# Editing a nanobody against a CAP-Gly domain-containing protein

The target is a CAP-Gly domain-containing protein, possibly a single domain of it: MYMWLLLQVLNKVLQVGDRCEVRVRGATARRGVVSFKGETKFREGIWIGITYDLPVGKNDGAVAGERYFQCADKHGGFVRPVDVETGDFPPLEDDMDEI

The starting nanobody, numbered sequentially rather than by an antibody scheme: QVQLVESGGGLAQAGGSLRLSCAASGRPVGSLDMAWFRQPPGKEREFVAAGNWSDGTTYYADSVKGRFTISRDNAKNTVYLQMNSLKPEDTAVYYCAADPEAIGWFGEGYAYWGQGTQVTVSS

Predicted structure:
């Protein structure tokens, strides 16, 4: 019940293909594209798969042998919906220059 | 399963140093992505530092770069956070976190968490 309702809310504000910014308190914000949303096999709850503009992720879209999306290695990562904002987030020169 | 126990917290003066330890059991630390987070009083938990020992990558929050160093001792199965040039703003409960899978650098990407150790920095 709650998971279905959360997915309906997420469908209104987060879509695969959207440009986004990932914000985690304490870390530099990272930009990319939403590449997956939904449940996964590695941990409970709703996850957002991100293809980052820079190699600041941990994977290529697969975790523990299960593929959720496809990207270049180290460009992929998974975060919670609360950590993602979609919108007009073009790649930044500073992000591209700072690894 | 992995269990994590932090130690080494306490009271320090501004400009001082502390070294936190995170003793791991259940798996070698060399097979885990390890990180430190902190929760300042009345604030949300925030990222501090992380290490991926398979490729040697480390990442630090801007607020601690140049002052804090994450490291490990495989023989003791322990990860450390060396905290130098401490500031009152570093006051927080510090948590060690670990994950056996390459999910992400941040937050919920870590499956295992310690109970935390209090660090208080007075001026």
């Amino acid at each position: 019940m709650y998971m279905w309702l959360l997915l309906q809310v997420l469908n209104k504000v987060l879509q695969v293909g959207d440009r986004c910014e990932v914000r985690v308190r304490g870390a530099t914000a990272r930009r990319g594209v939403v590449s997956f949303k939904g449940e996964t096999k590695f941990r409970e709850g709703i996850w957002i798969g991100i293809t980052y503009d820079l190699p600041v992720g941990k994977n290529d879209g697969a975790v523990a042998g299960e593929r959720y999306f496809q990207c270049a290695d180290k460009h992929g990562g998974f975060v919670r919906p609360v950590d993602v904002e979609t919108g007009d987030f073009p790649p930044l020169e500073d992000d591209m220059d700072e690894i | 399963q992995v269990q994590l126990v932090e130690s080494g917290g306490g009271l320090a003066q501004a400009g001082g140093s502390l070294r936190l330890s995170c003793a791991a059991s259940g798996r070698p630390v060399g097979s885990l992505d390890m990180a430190w987070f902190r929760q300042p009083p009345g604030k949300e938990r925030e990222f501090v530092a992380a290490g991926n020992w398979s490729d040697g990558t480390t990442y630090y929050a801007d607020s601690v770069k140049g002052r804090f160093t994450i490291s490990r001792d495989n023989a003791k199965n322990t990860v450390y956070l060396q905290m130098n040039s401490l500031k009152p703003e570093d006051t927080a409960v510090y948590y060690c976190a670990a994950d056996p899978e390459a999910i992400g650098w941040f937050g919920e990407g870590y499956a295992y968490w310690g109970q935390g150790t209090q660090v208080t920095v007075s001026s």

All structures and binding effects here are computed predictions, and none comes from an experiment.

1. Together, N52H, F106L and G109E are predicted to diminish binding. In the binder, H52 of CDR2 meets target K58, and E109 of CDR3 contacts target R43 and W47 and forms a salt bridge with R80. However, L106 loses the phenylalanine's packing against target V24 and A27, which may outweigh those gains. The starting sequence remains the working design.

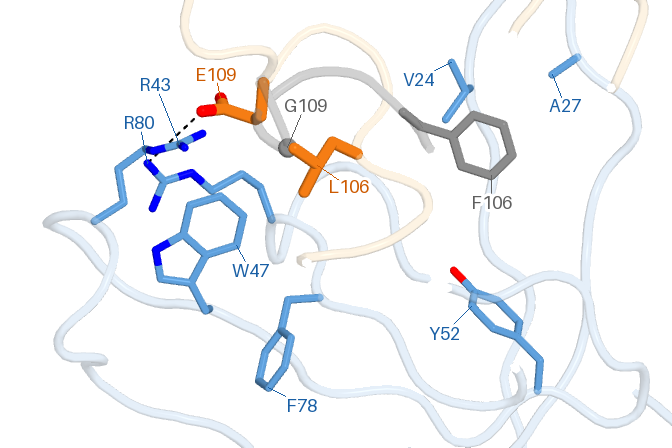
F106L and G109E near target V24, A27, W47 and R80, with old side chains gray, new ones orange and target residues blue. Here and below, any dashes link polar atoms that lie close in one sampled model; only those that persist from model to model count as bonds in the text.

2. The variant with N52D, W105R and Y110I is a far poorer predicted binder, with no reliable placement on the target. Binder W105 had rested against target G57 and K58 and hydrogen-bonded to the backbone of V56 and G57. Arginine could be repelled by that lysine, although its effect is not isolated.

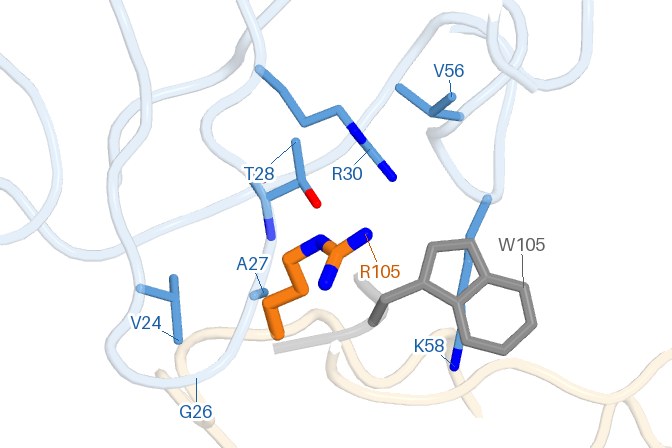
W105R overlaid on the earlier pose, with target V24, R30, V56 and K58.

3. For D99N, F106Q and A111R, all in CDR3, the predicted effect is strongly negative. The complex becomes uncertain, so only the old contacts offer clues. Asparagine removes the charge that paired binder D99 with target R43, and glutamine puts a polar group where F106 covered nonpolar target residues.

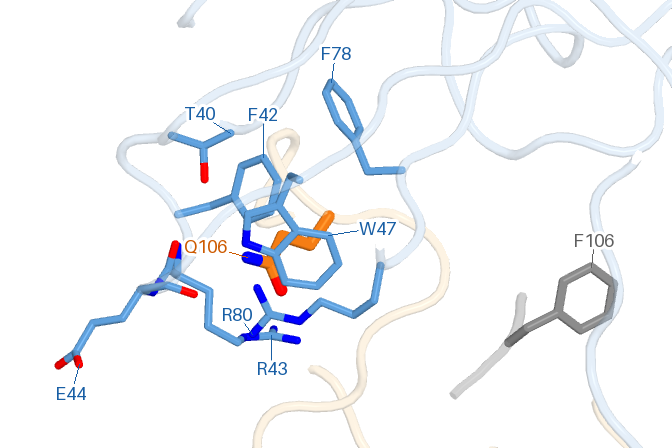
F106Q superimposed on the earlier pose, with target F42, R43, W47 and F78.

4. Combining Y59Q and Y110E makes the nanobody much less likely to bind, by the model. Binder Y59 in CDR2 had lain against target R30, hydrogen-bonding to it and to the T28 backbone. Glutamine lacks the ring that probably supports this arrangement, but no dependable structure emerges to check the idea.

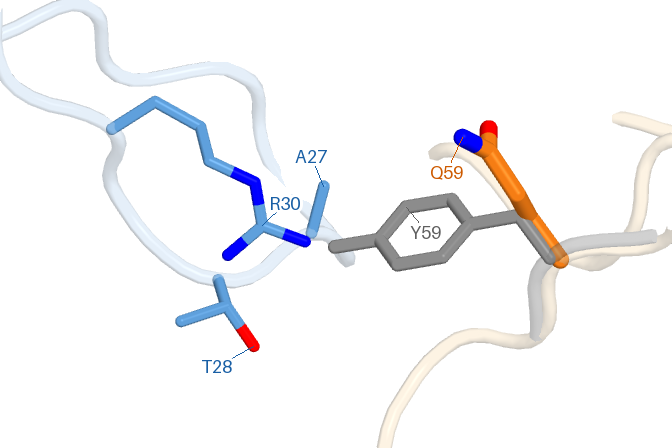
Y59Q placed on the earlier pose, with target A27, T28 and R30.

5. D33Y, F106V and G109Q are predicted to diminish binding greatly. Tyrosine cannot keep the salt bridge from binder D33 in CDR1 to target K58, and valine has less reach than phenylalanine toward target V24 and A27. Either loss could contribute, and the new contacts are unresolved.

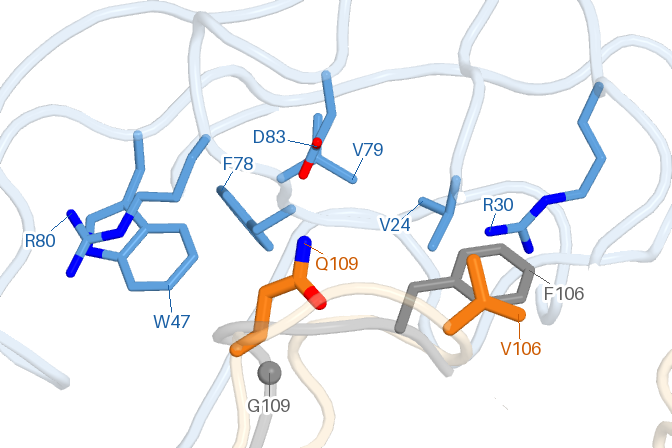
F106V and G109Q with target V24, W47 and R80.

6. With D33S, D55L and G104A, the predicted effect is strongly negative, and the binder's position is unclear. The salt bridge to target K58 again loses its acid. Binder G104 had also bonded to that lysine through its backbone, which an added methyl group might disturb.

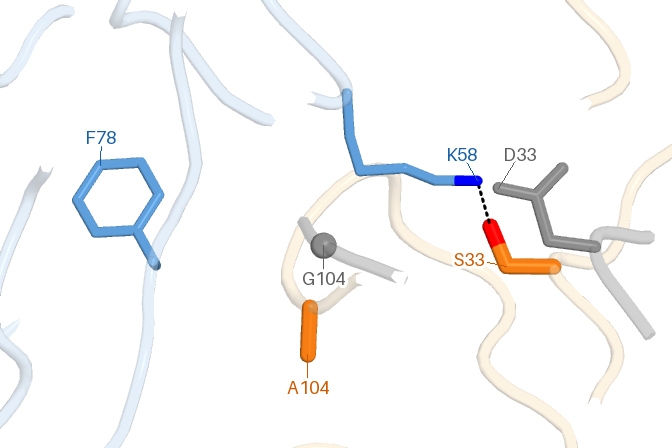
G104A and D33S with target K58 and F78.

7. I103S alone gives a far poorer predicted binder. This CDR3 isoleucine had nestled among target F42, V63 and F78, while its backbone hydrogen-bonded to N59 and F78. Serine offers much less nonpolar surface, and in this sequence nothing appears to compensate, since no credible complex forms.

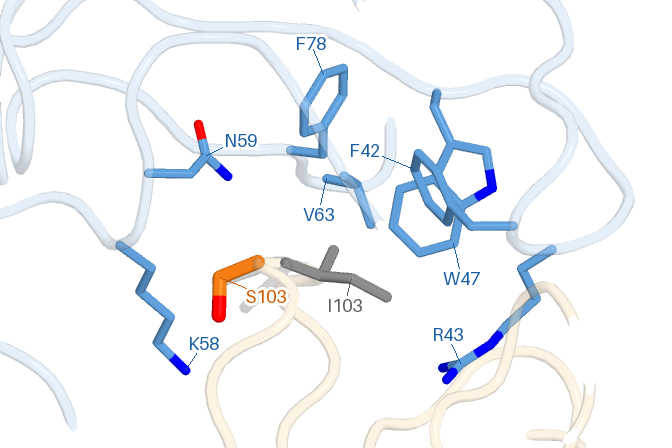
I103S with target F42, N59, V63 and F78.

8. A variant carrying A102G, G104R and Y110F is much less likely to bind, by the model. Binder A102 and G104 had both contacted target K58. Glycine may loosen the loop, and arginine brings bulk and like charge toward the lysine, though the resulting geometry is uncertain.

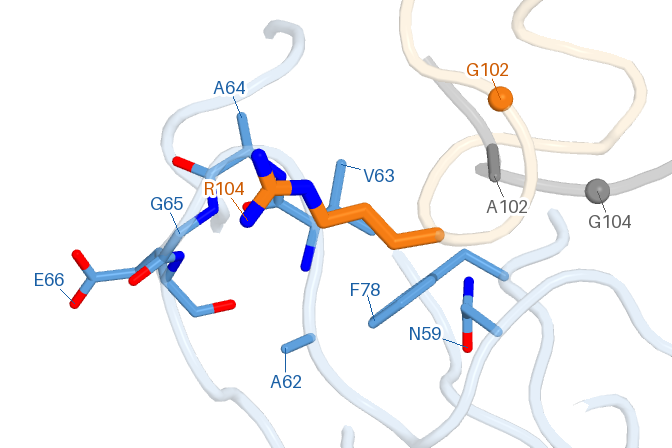
G104R and A102G overlaid on the earlier pose, with target N59, V63 and F78.

9. The single edit E108P is predicted to diminish binding sharply, leaving no trustworthy pose. Binder E108 had leaned on target W47 and R80 and made a backbone hydrogen bond to R43. Proline removes both the charge and the backbone NH and restricts loop shape, and any of these changes could be responsible.

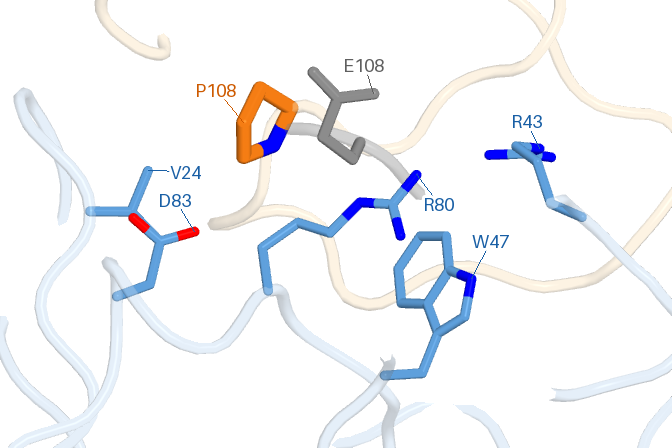
E108P superimposed on the earlier pose, with target R43, W47 and R80.

10. Y59G has a negative predicted effect. Glycine gives up the tyrosine's contacts with target T28 and R30 and only grazes target I99. Binder I103 also shifts its packing from target F78 to W47. The tyrosine therefore seems to help seat the working design.

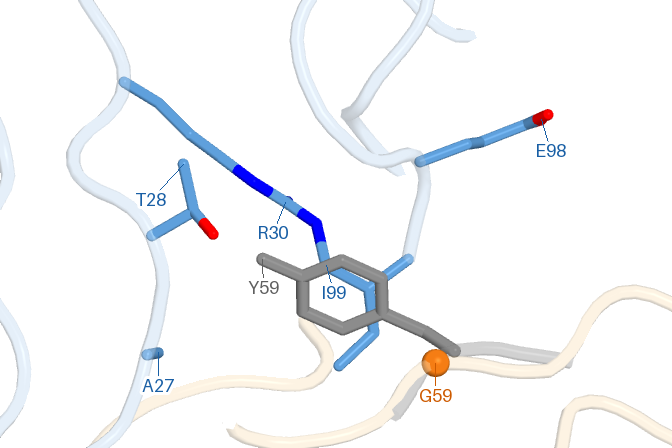
Y59G with target T28, R30 and I99.

11. By itself, F106L yields a poorer predicted binder. Leucine only brushes target V24 and A27, where phenylalanine fitted closely. Both side chains are hydrophobic, so the ring's reach and flat shape probably matter. This edit may also explain part of variant 1's result.

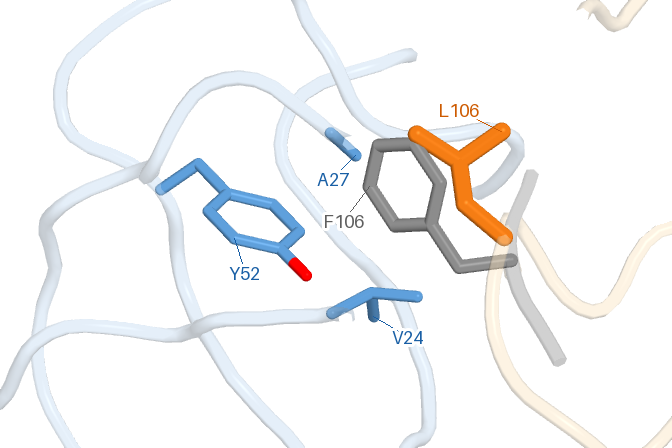
F106L with target V24, A27 and Y52.

12. N52E, Y59W and F106I jointly make binding less likely, by the model. Binder E52 gains salt bridges to target K58 and K74, but W59 lies against target R30 and K58 without the tyrosine's hydrogen bonds. Binder I106 retains only target V24, and I103 trades packing on target F78 for W47. The added charge pairs apparently cannot offset these changes.

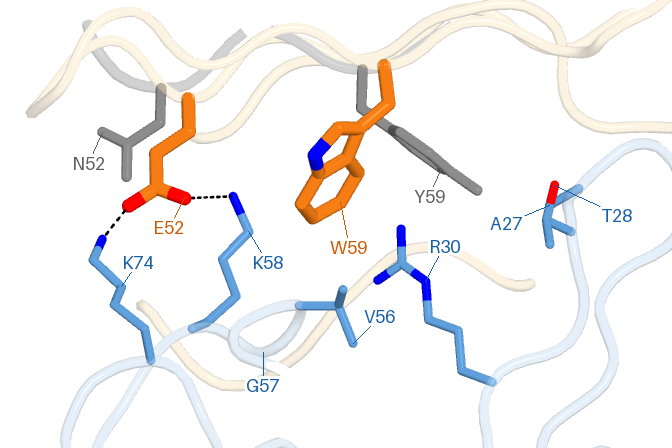
Y59W and N52E with target R30, K58 and K74.

13. The predicted effect of Y59N with F106Y is negative. Binder Y106 keeps target V24, loses A27, and adds packing and a hydrogen bond to R30, while binder N59 scarcely reaches that arginine. Given variant 10, losing Y59 is a plausible cause, so F106Y cannot be judged separately.

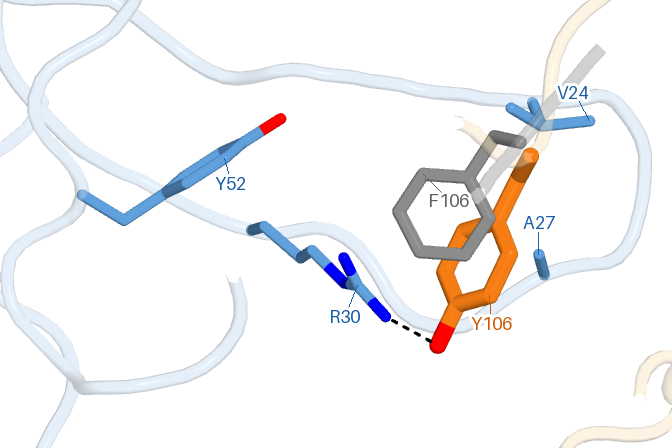
F106Y with target V24, A27 and R30.

14. D33Y, Y59H and W105S produce a much poorer predicted binder, with no settled orientation. Binder D33 and W105 had supplied charge pairing and a broad packing surface for target K58. Removing both, while also altering the contact with target R30, probably strips away too much support.

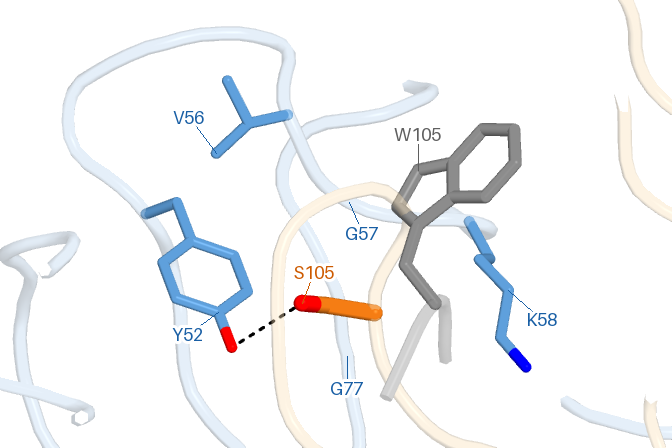
W105S with target V56, G57 and K58.

15. A102L, W105Q and E108D are predicted to diminish binding severely. Leucine may crowd target K58, glutamine removes the ring beside it, and aspartate shortens the reach toward target W47 and R80. The modelled complex is too doubtful to distinguish these explanations.

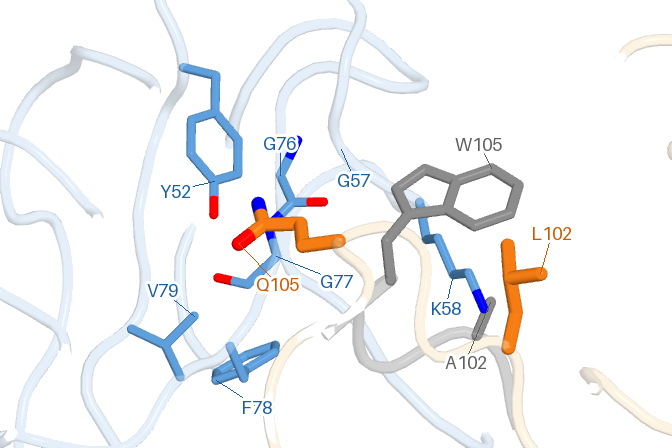
A102L and W105Q placed on the earlier pose, with target G57, K58 and F78.

16. Together, I103S, G104D and A111Q are predicted to boost binding, and all three enter the working design. Binder S103 loses target V63 but keeps F42, F78 and both backbone hydrogen bonds, adding another bond to the F78 backbone. Binder D104 exchanges glycine's bond to target K58 for a salt bridge with R30 and packing against V79. Q111, like the alanine before it, hardly meets target R43. Elsewhere, binder Y59 stops packing against target R30, and A102 loses its bond to target N59. Since I103S alone was strongly unfavorable, its effect depends on context. The new salt bridge may hold the loop where serine fits, but no variant isolates G104D.

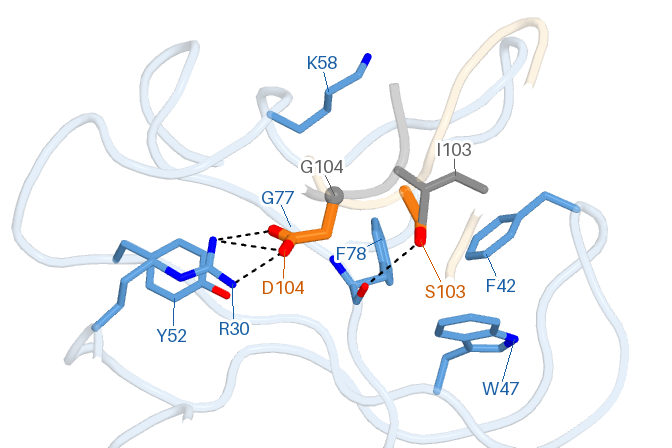
I103S and G104D with target R30, F42, K58 and F78.

17. Adding D33G, F106Y and Y110F has a strongly negative predicted effect, and the edits are dropped. Glycine removes the packing and salt bridge with target K58, as fits the poor results of earlier variants lacking D33. Yet binder F106 had contacted target A27 and R30, and the Y110 backbone had bonded to target R43. Without a reliable new structure, the cause stays open.

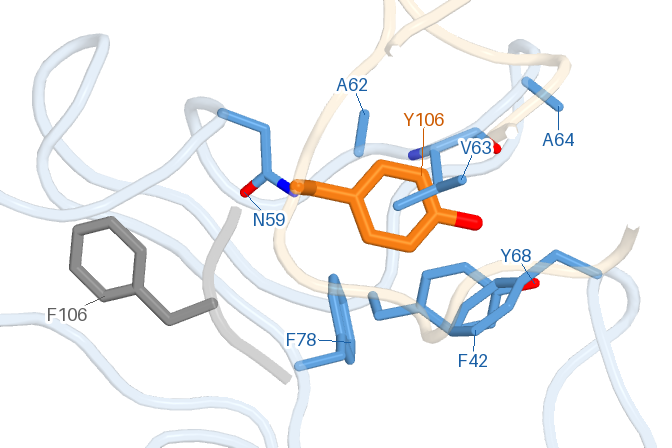
F106Y overlaid on the earlier pose, with target F42, N59, V63 and F78.

18. G109D gives a better predicted binder and joins the working design. Where glycine made only glancing contact, aspartate rests against target W47, forms a salt bridge with R80 and bonds through its backbone to R43. These gains seem to outweigh the loss of binder S103's extra bond to target F78. Glutamate made similar contacts in variant 1, where the accompanying edits may have masked a benefit.

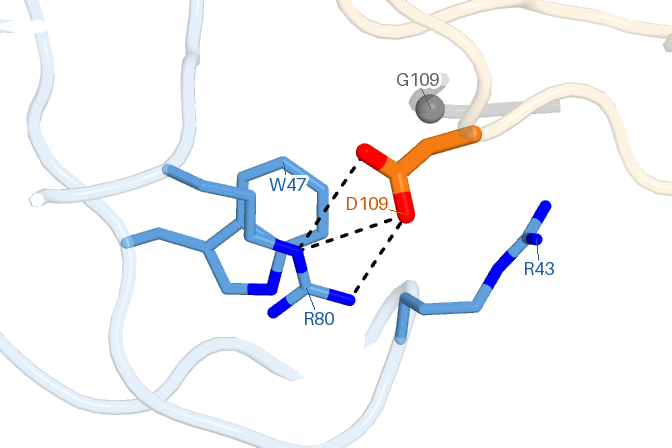
G109D with target R43, W47 and R80.

19. M34V and G107S make the nanobody more likely to bind, by the model, and both are kept. Binder S107 sits against target V24, which glycine only skimmed, and S103 regains its extra bond to the target F78 backbone. Binder position 34 in CDR1 has no persistent target contact before or after. Serine offers the more direct explanation, but valine could act through loop shape.

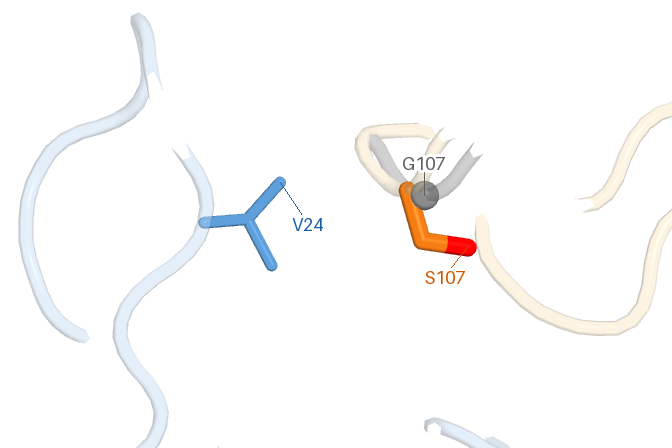
G107S with target V24.

The best design overall carries M34V, I103S, G104D, G107S, G109D and A111Q, and is a far better predicted binder than the start: QVQLVESGGGLAQAGGSLRLSCAASGRPVGSLDVAWFRQPPGKEREFVAAGNWSDGTTYYADSVKGRFTISRDNAKNTVYLQMNSLKPEDTAVYYCAADPEASDWFSEDYQYWGQGTQVTVSS

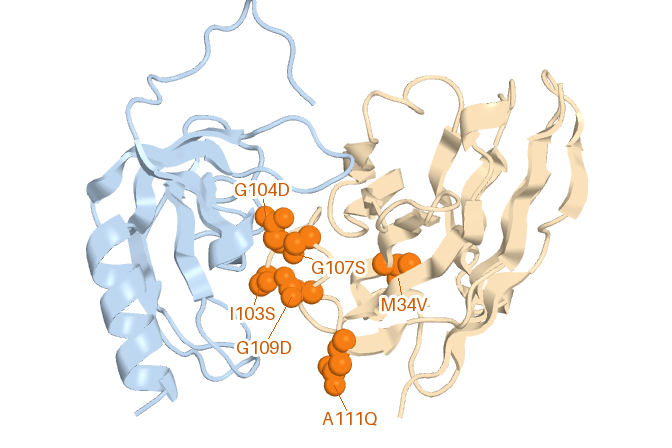
The final complex, with the target pale blue, the binder pale orange and the side chains that differ from the start as orange spheres.

Against this target, the predictions favor acidic side chains placed opposite its lysines and arginines. In the confidently modelled final interface, binder D33 pairs with target K58, D55 with K74, D99 with R43, D104 with R30 and D109 with R80. The binder's framework also contributes, with E44, E46 and F47 gathered around target R25 and G26.

Between these charges, the predictions favor a closely fitted CDR3. It has aromatic W105 against target K58, aromatic F106 across target V24, A27 and R30, and a small serine at 107 beside target V24. Binder position 103 bonds backbone to backbone with target F78, and serine is favored there only in the company of G104D and A111Q.

The predictions argue against leucine at binder position 106, proline at 108 and glycine at 59, each tested alone in the starting design. They also discourage replacing binder D33 or W105, although that evidence comes only from combined edits. New salt bridges appear most useful when the aromatic side chains at the interface are preserved.